# Substitutions in a minibinder against a Flavobacteriaceae carboxypeptidase-like protein

Target sequence: MRYLTVLVFILFSGFCFSQNNGSIQGIVLDGEINDEPLMYANVFIEGTTVASSSDENGLFYFQNLADGNYTLVYSFAGYETKKLNVKVASSQKTSVSVSLSARTISFTDSSSLIKSEKGKD

Starting binder sequence: SIEKLIERLIRLAKRLVQVLAMLYGGKAEDVDLDDFETIVEKFLKLIEKLMKKVKDNEKYEKQLKELKKAFKLLLKKVKEYKKKKEEEENN

Predicted structure:
């Protein structure tokens, strides 16, 4: 009787000690504008539904991560998607910095669209 | 500074117009349209917040009004393109 109670306590103690307290913090930069902060870029952990967005200062955070290797996927509309492998250790902050570059854009295409919109204003 | 933030917004507006041109030209079909729409909406909210902060500055108020018009037009065009693509996929 008492051994079953002790066994259950040991099992629950194991769950309590498996804390997910690693974190990732970082900054997303705009490679098209002298590496200024890139606002509202999407950052997610590949293979999961865990996602974050950069703020007005280009900053993003992930918290409550277990030890392991993570692949961060960085995207912004019209920019090249980048992936970065990051190693996370419990009770530590992992800091990363990434610069995103725009995809090649034809001046002819953008000039035509700009003229059309200006003409309607 | 607020001036630097406005300058960043102006440059981003121009970049996003270029992305829109790529979409209409068929050169950017892998752009996530839901993400693009969400980003433009977030910038519009930021611009409206900044307009409240700079009510007494005519220069910044004028710049932010032009930015608001640009981002509203971007939002309209992204929504039109998104609807067009959804209709093509359903048909």

The site on this carboxypeptidase-like protein lay largely in loops. The first two helices of the 91-residue binder covered target Met39, Tyr40, Phe76 and Ala77, while salt bridges reached target Glu32, Glu36, Arg103 and Glu117.

All structures and effects on binding were computed, not measured. Each mutant was compared with the parent sequence, meaning the best design up to that point.

## D30L/D35Q

D30L/D35Q was expected to raise affinity and became the parent sequence. Binder Asp35 had only grazed the target, whereas the longer, neutral Gln35 hydrogen-bonded to target Ser75 and the Ala77 backbone and lay against Phe76. At binder loop position 30, leucine traded a salt bridge with target Arg103 for packing and a backbone hydrogen bond. Either substitution could have contributed.

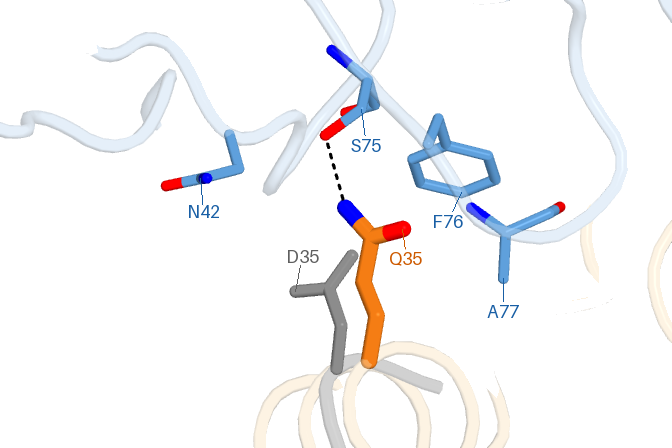
D35Q near target Asn42, Ser75, Phe76 and Ala77, with the old side chain gray, the new one orange and target residues blue. Dashes in these pictures mark polar contacts in a single prediction; the text counts only contacts that most of the models share.

## Q35D/E58P

Under Q35D/E58P, the predicted interaction was disfavoured, and the mutant was dropped. Binder Asp35 bonded to target Asn42 in place of Ser75 and Ala77, probably a poor exchange. Binder position 58 made no lasting contact, although proline could have disturbed the third helix.

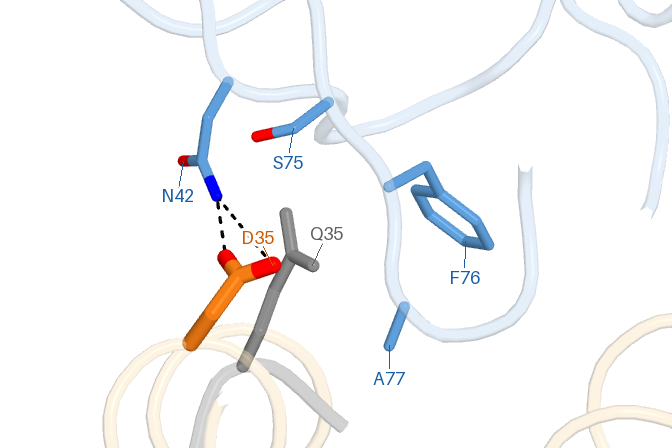
Q35D beside target Asn42, Ser75, Phe76 and Ala77.

## R11Q/E29Q

R11Q/E29Q was read as a probable gain in predicted affinity and was kept. Binder Gln11 retained arginine's contact with target Ile33 but lost the salt bridge to Glu36, against which binder Arg8 now rested. Binder loop position 29 remained off the interface. These contacts did not explain the gain.

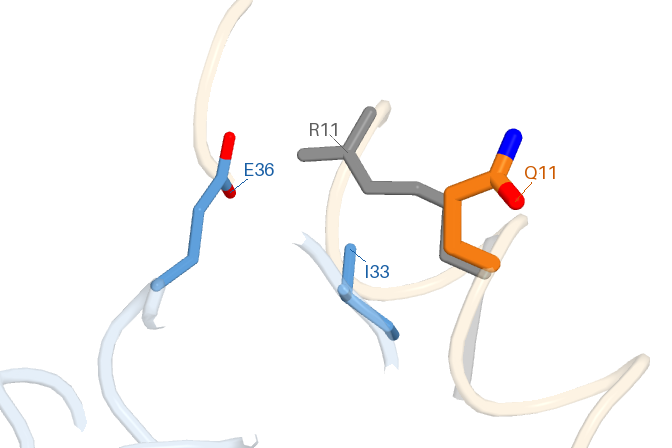
R11Q beside target Ile33 and Glu36.

## L5H

L5H, placed in the parent sequence, appeared unfavourable to modelled binding and was not retained. Binder Leu5 had covered target Met39, but the more polar histidine only brushed Glu56. In this background, it apparently gave up hydrophobic contact without finding a hydrogen-bond partner.

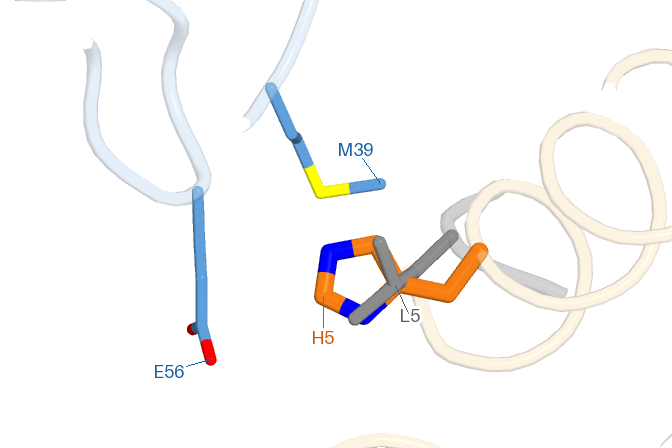
L5H near target Met39 and Glu56.

## Q11K/L12K/R15E/D32E

Q11K/L12K/R15E/D32E was expected to lower affinity sharply and was discarded. The mutant could not be placed reliably on the target. Plausibly, a charge at binder position 12 was ill-suited to target Phe76, and charge reversal at binder position 15 turned attraction to target Glu32 into repulsion.

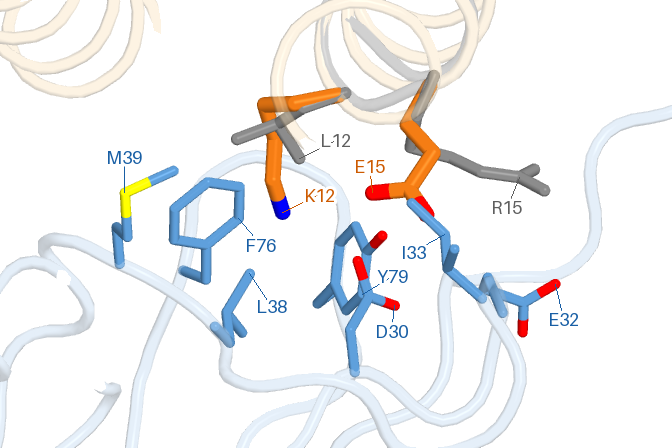
L12K and R15E, laid onto the earlier design's pose, near target Glu32, Phe76 and Tyr79.

## M22L/L73V

Under M22L/L73V, the predicted interaction was essentially unaffected, so the parent sequence stood. Binder Leu22 kept contact with target Ile105 but not Arg103, and the shorter binder Val73 no longer reached target Glu117. Those contacts may have mattered little, or been offset by new packing against target Ile33 and Ala77.

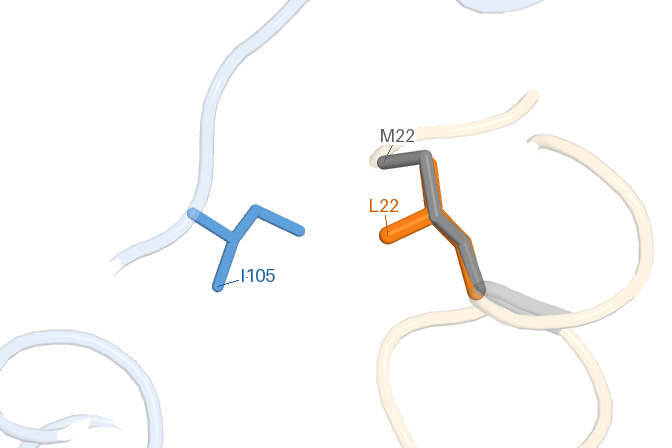
M22L beside target Ile105, with the old binder laid onto the new pose.

## A21P/K42Y/F43L/K69R

A21P/K42Y/F43L/K69R was read as a probable large loss in predicted affinity and was dropped. Binder Tyr42 still met target Tyr40, binder Leu43 still met target Met39 and Tyr40, and position 69 stayed clear. Binder Pro21 lost contact with target Ser110 and may have distorted the first helix, consistent with binder Val19 leaving target Gly78.

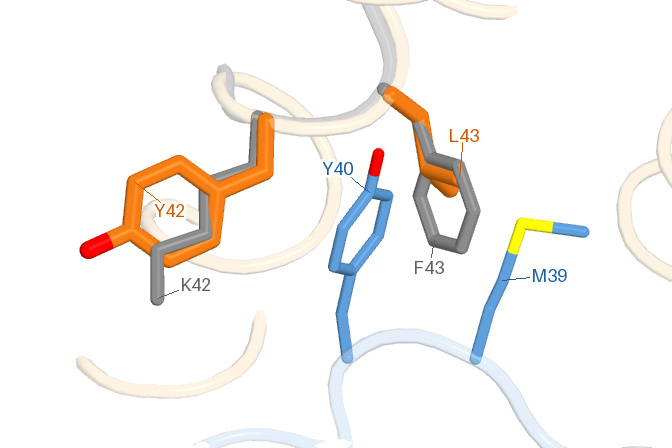
F43L and K42Y beside target Met39 and Tyr40, with the old binder laid onto the new pose.

## K27Q/K69P

K27Q/K69P appeared inconsequential for modelled binding and was not carried forward. Binder loop position 27 exchanged a glancing contact with target Ser106 for equally faint ones with Ile105 and Phe107. Binder position 69 had no steady partner, perhaps explaining why even proline was tolerated there.

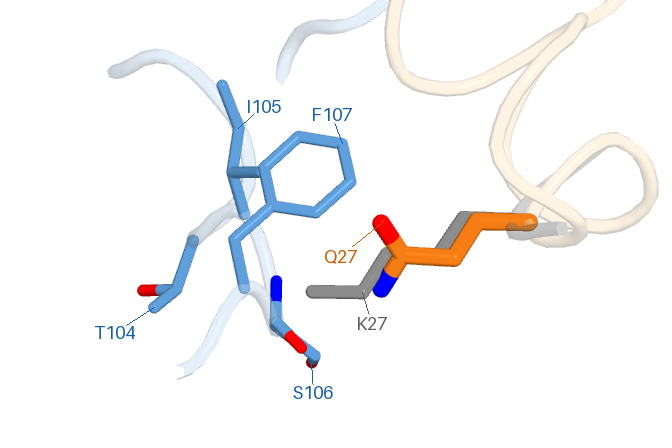
K27Q near target Thr104, Ile105, Ser106 and Phe107.

## R8Y

R8Y was expected to raise affinity and entered the parent sequence. Binder Arg8 had touched target Glu36 and Pro37 and bonded to the Glu56 backbone. Tyrosine instead hydrogen-bonded to target Asp30 and nestled against Ile33, Glu36 and Met39. A ring with a polar tip seemed to suit this mixed surface, outweighing the packing lost by binder Leu5, Leu9 and Leu12.

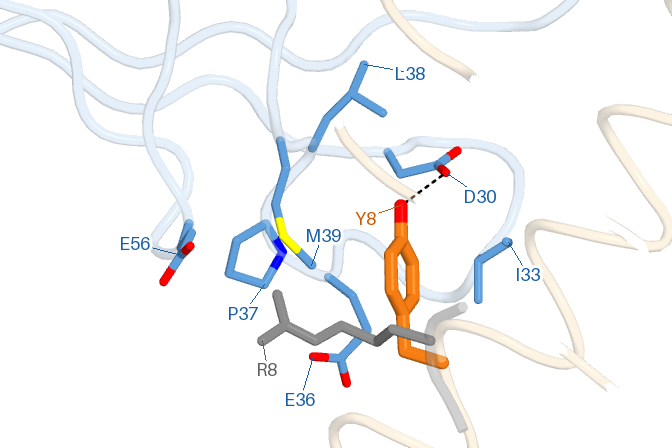
R8Y among target Asp30, Ile33, Glu36 and Met39.

## D32E/Q35N

Under D32E/Q35N, the predicted interaction was strongly disfavoured, and the mutant was set aside. Binder Glu32 gained a salt bridge to target Arg103, but binder Leu30 lost its backbone bond to that residue. Binder Asn35, apparently too short, kept none of glutamine's hydrogen bonds.

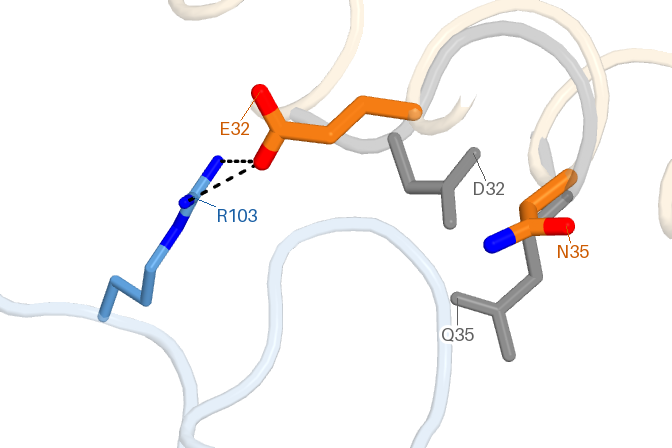
Q35N and D32E with target Arg103, the old binder laid onto the new pose.

## M22D/Q35D

M22D/Q35D was read as a probable large loss in predicted affinity and was discarded. Binder Asp22 gave up methionine's packing against target Arg103 and Ile105, while binder Asp35 again bonded only to target Asn42. The binder shifted, and its Leu30 backbone bond broke. Both short, charged side chains may have been at fault.

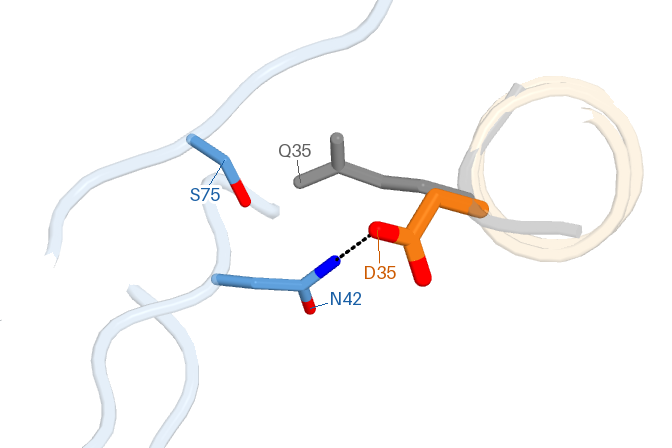
Q35D near target Asn42 and Ser75, with the old binder laid onto the new pose.

## F43I

F43I appeared favourable to modelled binding and was adopted. In the second helix, binder Phe43 had spanned target Met39, Tyr40 and Phe76, whereas isoleucine touched only Tyr40. Binder Leu9 and Leu12 now both met target Met39, and Leu12 regained Phe76. The smaller side chain may have let the first helix settle onto this hydrophobic patch.

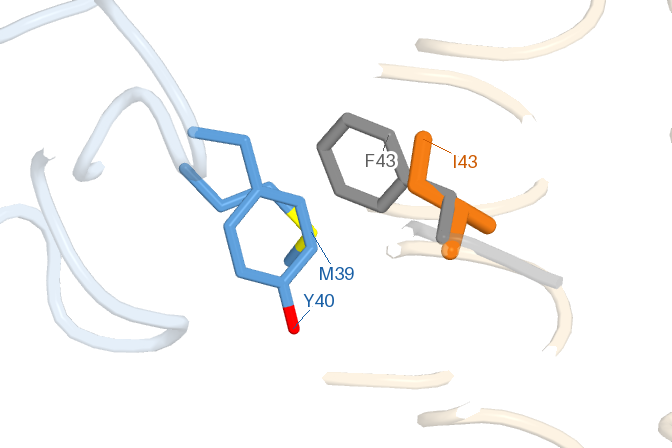
F43I beside target Met39 and Tyr40, with the old binder laid onto the new pose.

## K4R/L5H/L46F/K49R

K4R/L5H/L46F/K49R was expected to raise affinity and became the parent sequence. Binder Phe46 added target Tyr40 to leucine's contacts with Met39 and Glu56. Binder Arg49 formed a salt bridge with target Glu56, which lysine had only skimmed, and binder Arg4 made no lasting contact.

Binder His5 now hydrogen-bonded to target Asn57 and the Glu56 backbone. Unlike in the earlier L5H mutant, the leucine it replaced had already lost most of its Met39 contact, so the exchange may have cost less. No single substitution could be credited.

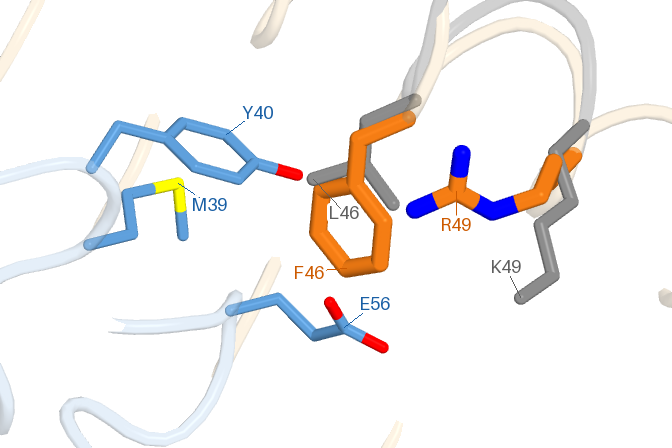
L46F and K49R beside target Met39, Tyr40 and Glu56.

## Y8R/Q35D

Under Y8R/Q35D, the predicted interaction was strongly disfavoured, and the mutant was dropped. Binder Arg8 bonded to target Glu36 and Asn57 but abandoned Asp30, Ile33 and Met39, and binder His5 lost its hydrogen bonds. Binder Asp35 bonded to target Asn42 and Ala77 but lost Ser75 and Phe76. The new polar contacts apparently did not compensate.

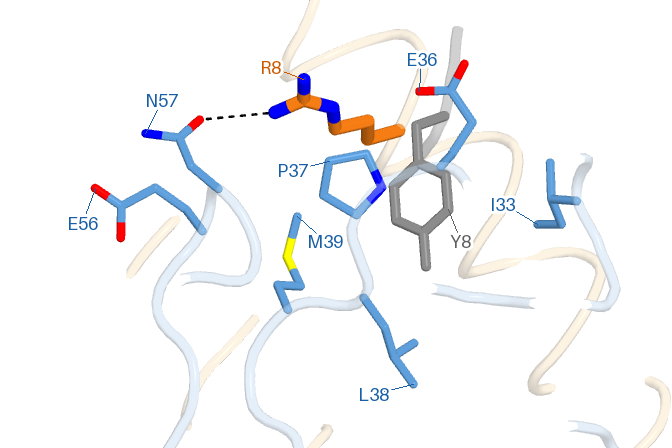
Y8R near target Ile33, Glu36, Met39 and Asn57.

## L9I/M22D/L30G/Q35N

L9I/M22D/L30G/Q35N was read as a probable loss in predicted affinity and was not kept. Binder Ile9 preserved contact with target Met39, and position 22 was marginal before and after. Binder Gly30 lost its hold on target Arg103, although binder Gln29 supplied a replacement backbone bond. Binder Asn35 made no hydrogen bonds to the target, a likely contributor to the loss.

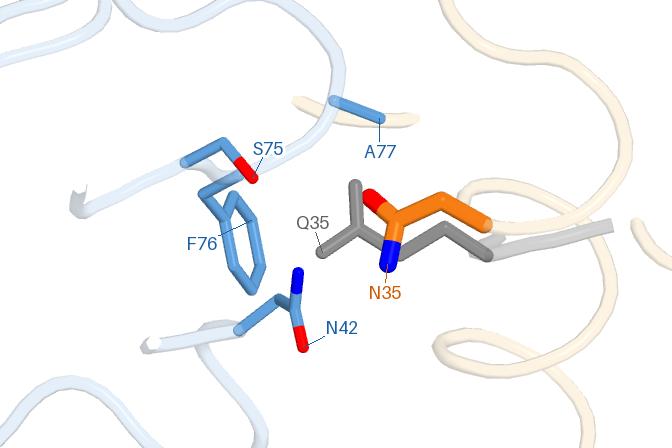
Q35N near target Asn42, Ser75, Phe76 and Ala77.

## I2V

I2V appeared inconsequential for modelled binding, and the parent sequence stood. Neither side chain engaged the target from this position near the binder's N-terminus.

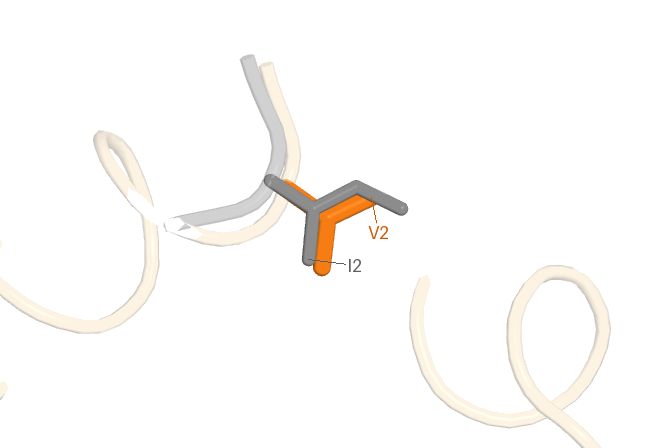
I2V, with the old binder laid onto the new pose and no target residue close enough to draw.

## Q35N

Q35N was expected to lower affinity and was not adopted. Binder Asn35 kept a hydrogen bond to the target Ala77 backbone but lost the Ser75 bonds and the packing against Phe76. Because the amide group was unchanged, glutamine's extra methylene probably provided the necessary reach.

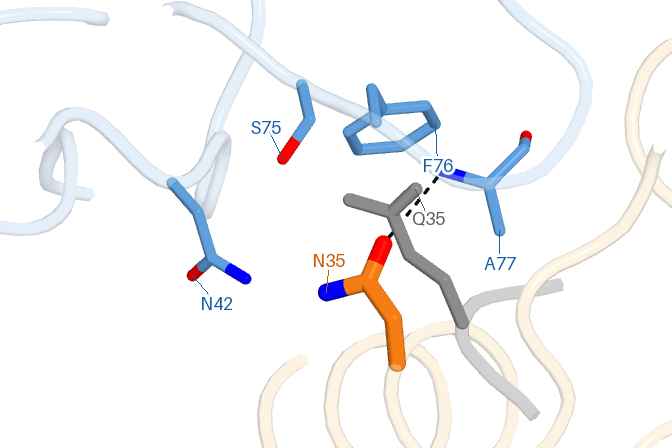
Q35N beside target Asn42, Ser75, Phe76 and Ala77.

## The resulting design and what the predictions favoured

The best design carried K4R/L5H/R8Y/R11Q/E29Q/D30L/D35Q/F43I/L46F/K49R. Its interface was confidently modelled, and its predicted binding was far better than that of the starting binder.

Final binder sequence: SIERHIEYLIQLAKRLVQVLAMLYGGKAQLVDLDQFETIVEKILKFIERLMKKVKDNEKYEKQLKELKKAFKLLLKKVKEYKKKKEEEENN

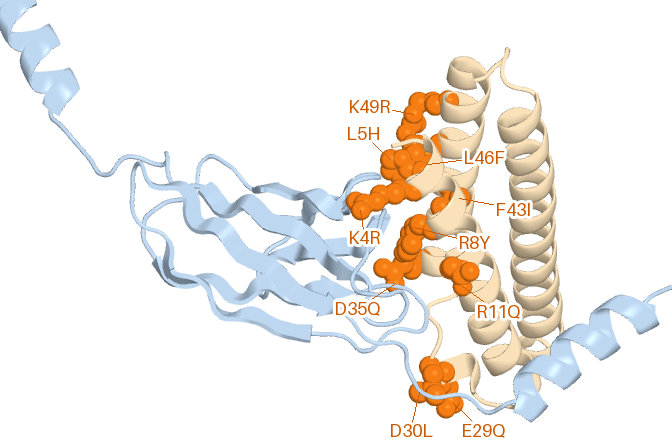
The final complex, with the target pale blue, the binder pale orange and side chains that differ from the start shown as orange spheres.

The predictions favoured hydrophobic cover for target Met39, Tyr40 and Phe76, supplied by binder Leu9, Leu12, Ile39, Ile43 and Phe46. Larger was not always better, since isoleucine outperformed phenylalanine at position 43. Two other binder preferences had support from single substitutions: tyrosine at position 8, bonding to target Asp30 while covering Ile33 and Met39, and glutamine at position 35, long enough to bond to both target Ser75 and Ala77.

Support was less direct for binder Leu30 against target Arg103, binder Arg15 against target Tyr79, and binder Arg49 and His5 around target Glu56, with histidine accepted only alongside other changes. The predictions argued against aspartate or asparagine at binder position 35 and, from combined substitutions only, against charge at position 12, acidic residues at 15 and 22, and proline at 21. Added salt bridges did not rescue mutants that had lost the packing and hydrogen bonds of Tyr8 or Gln35.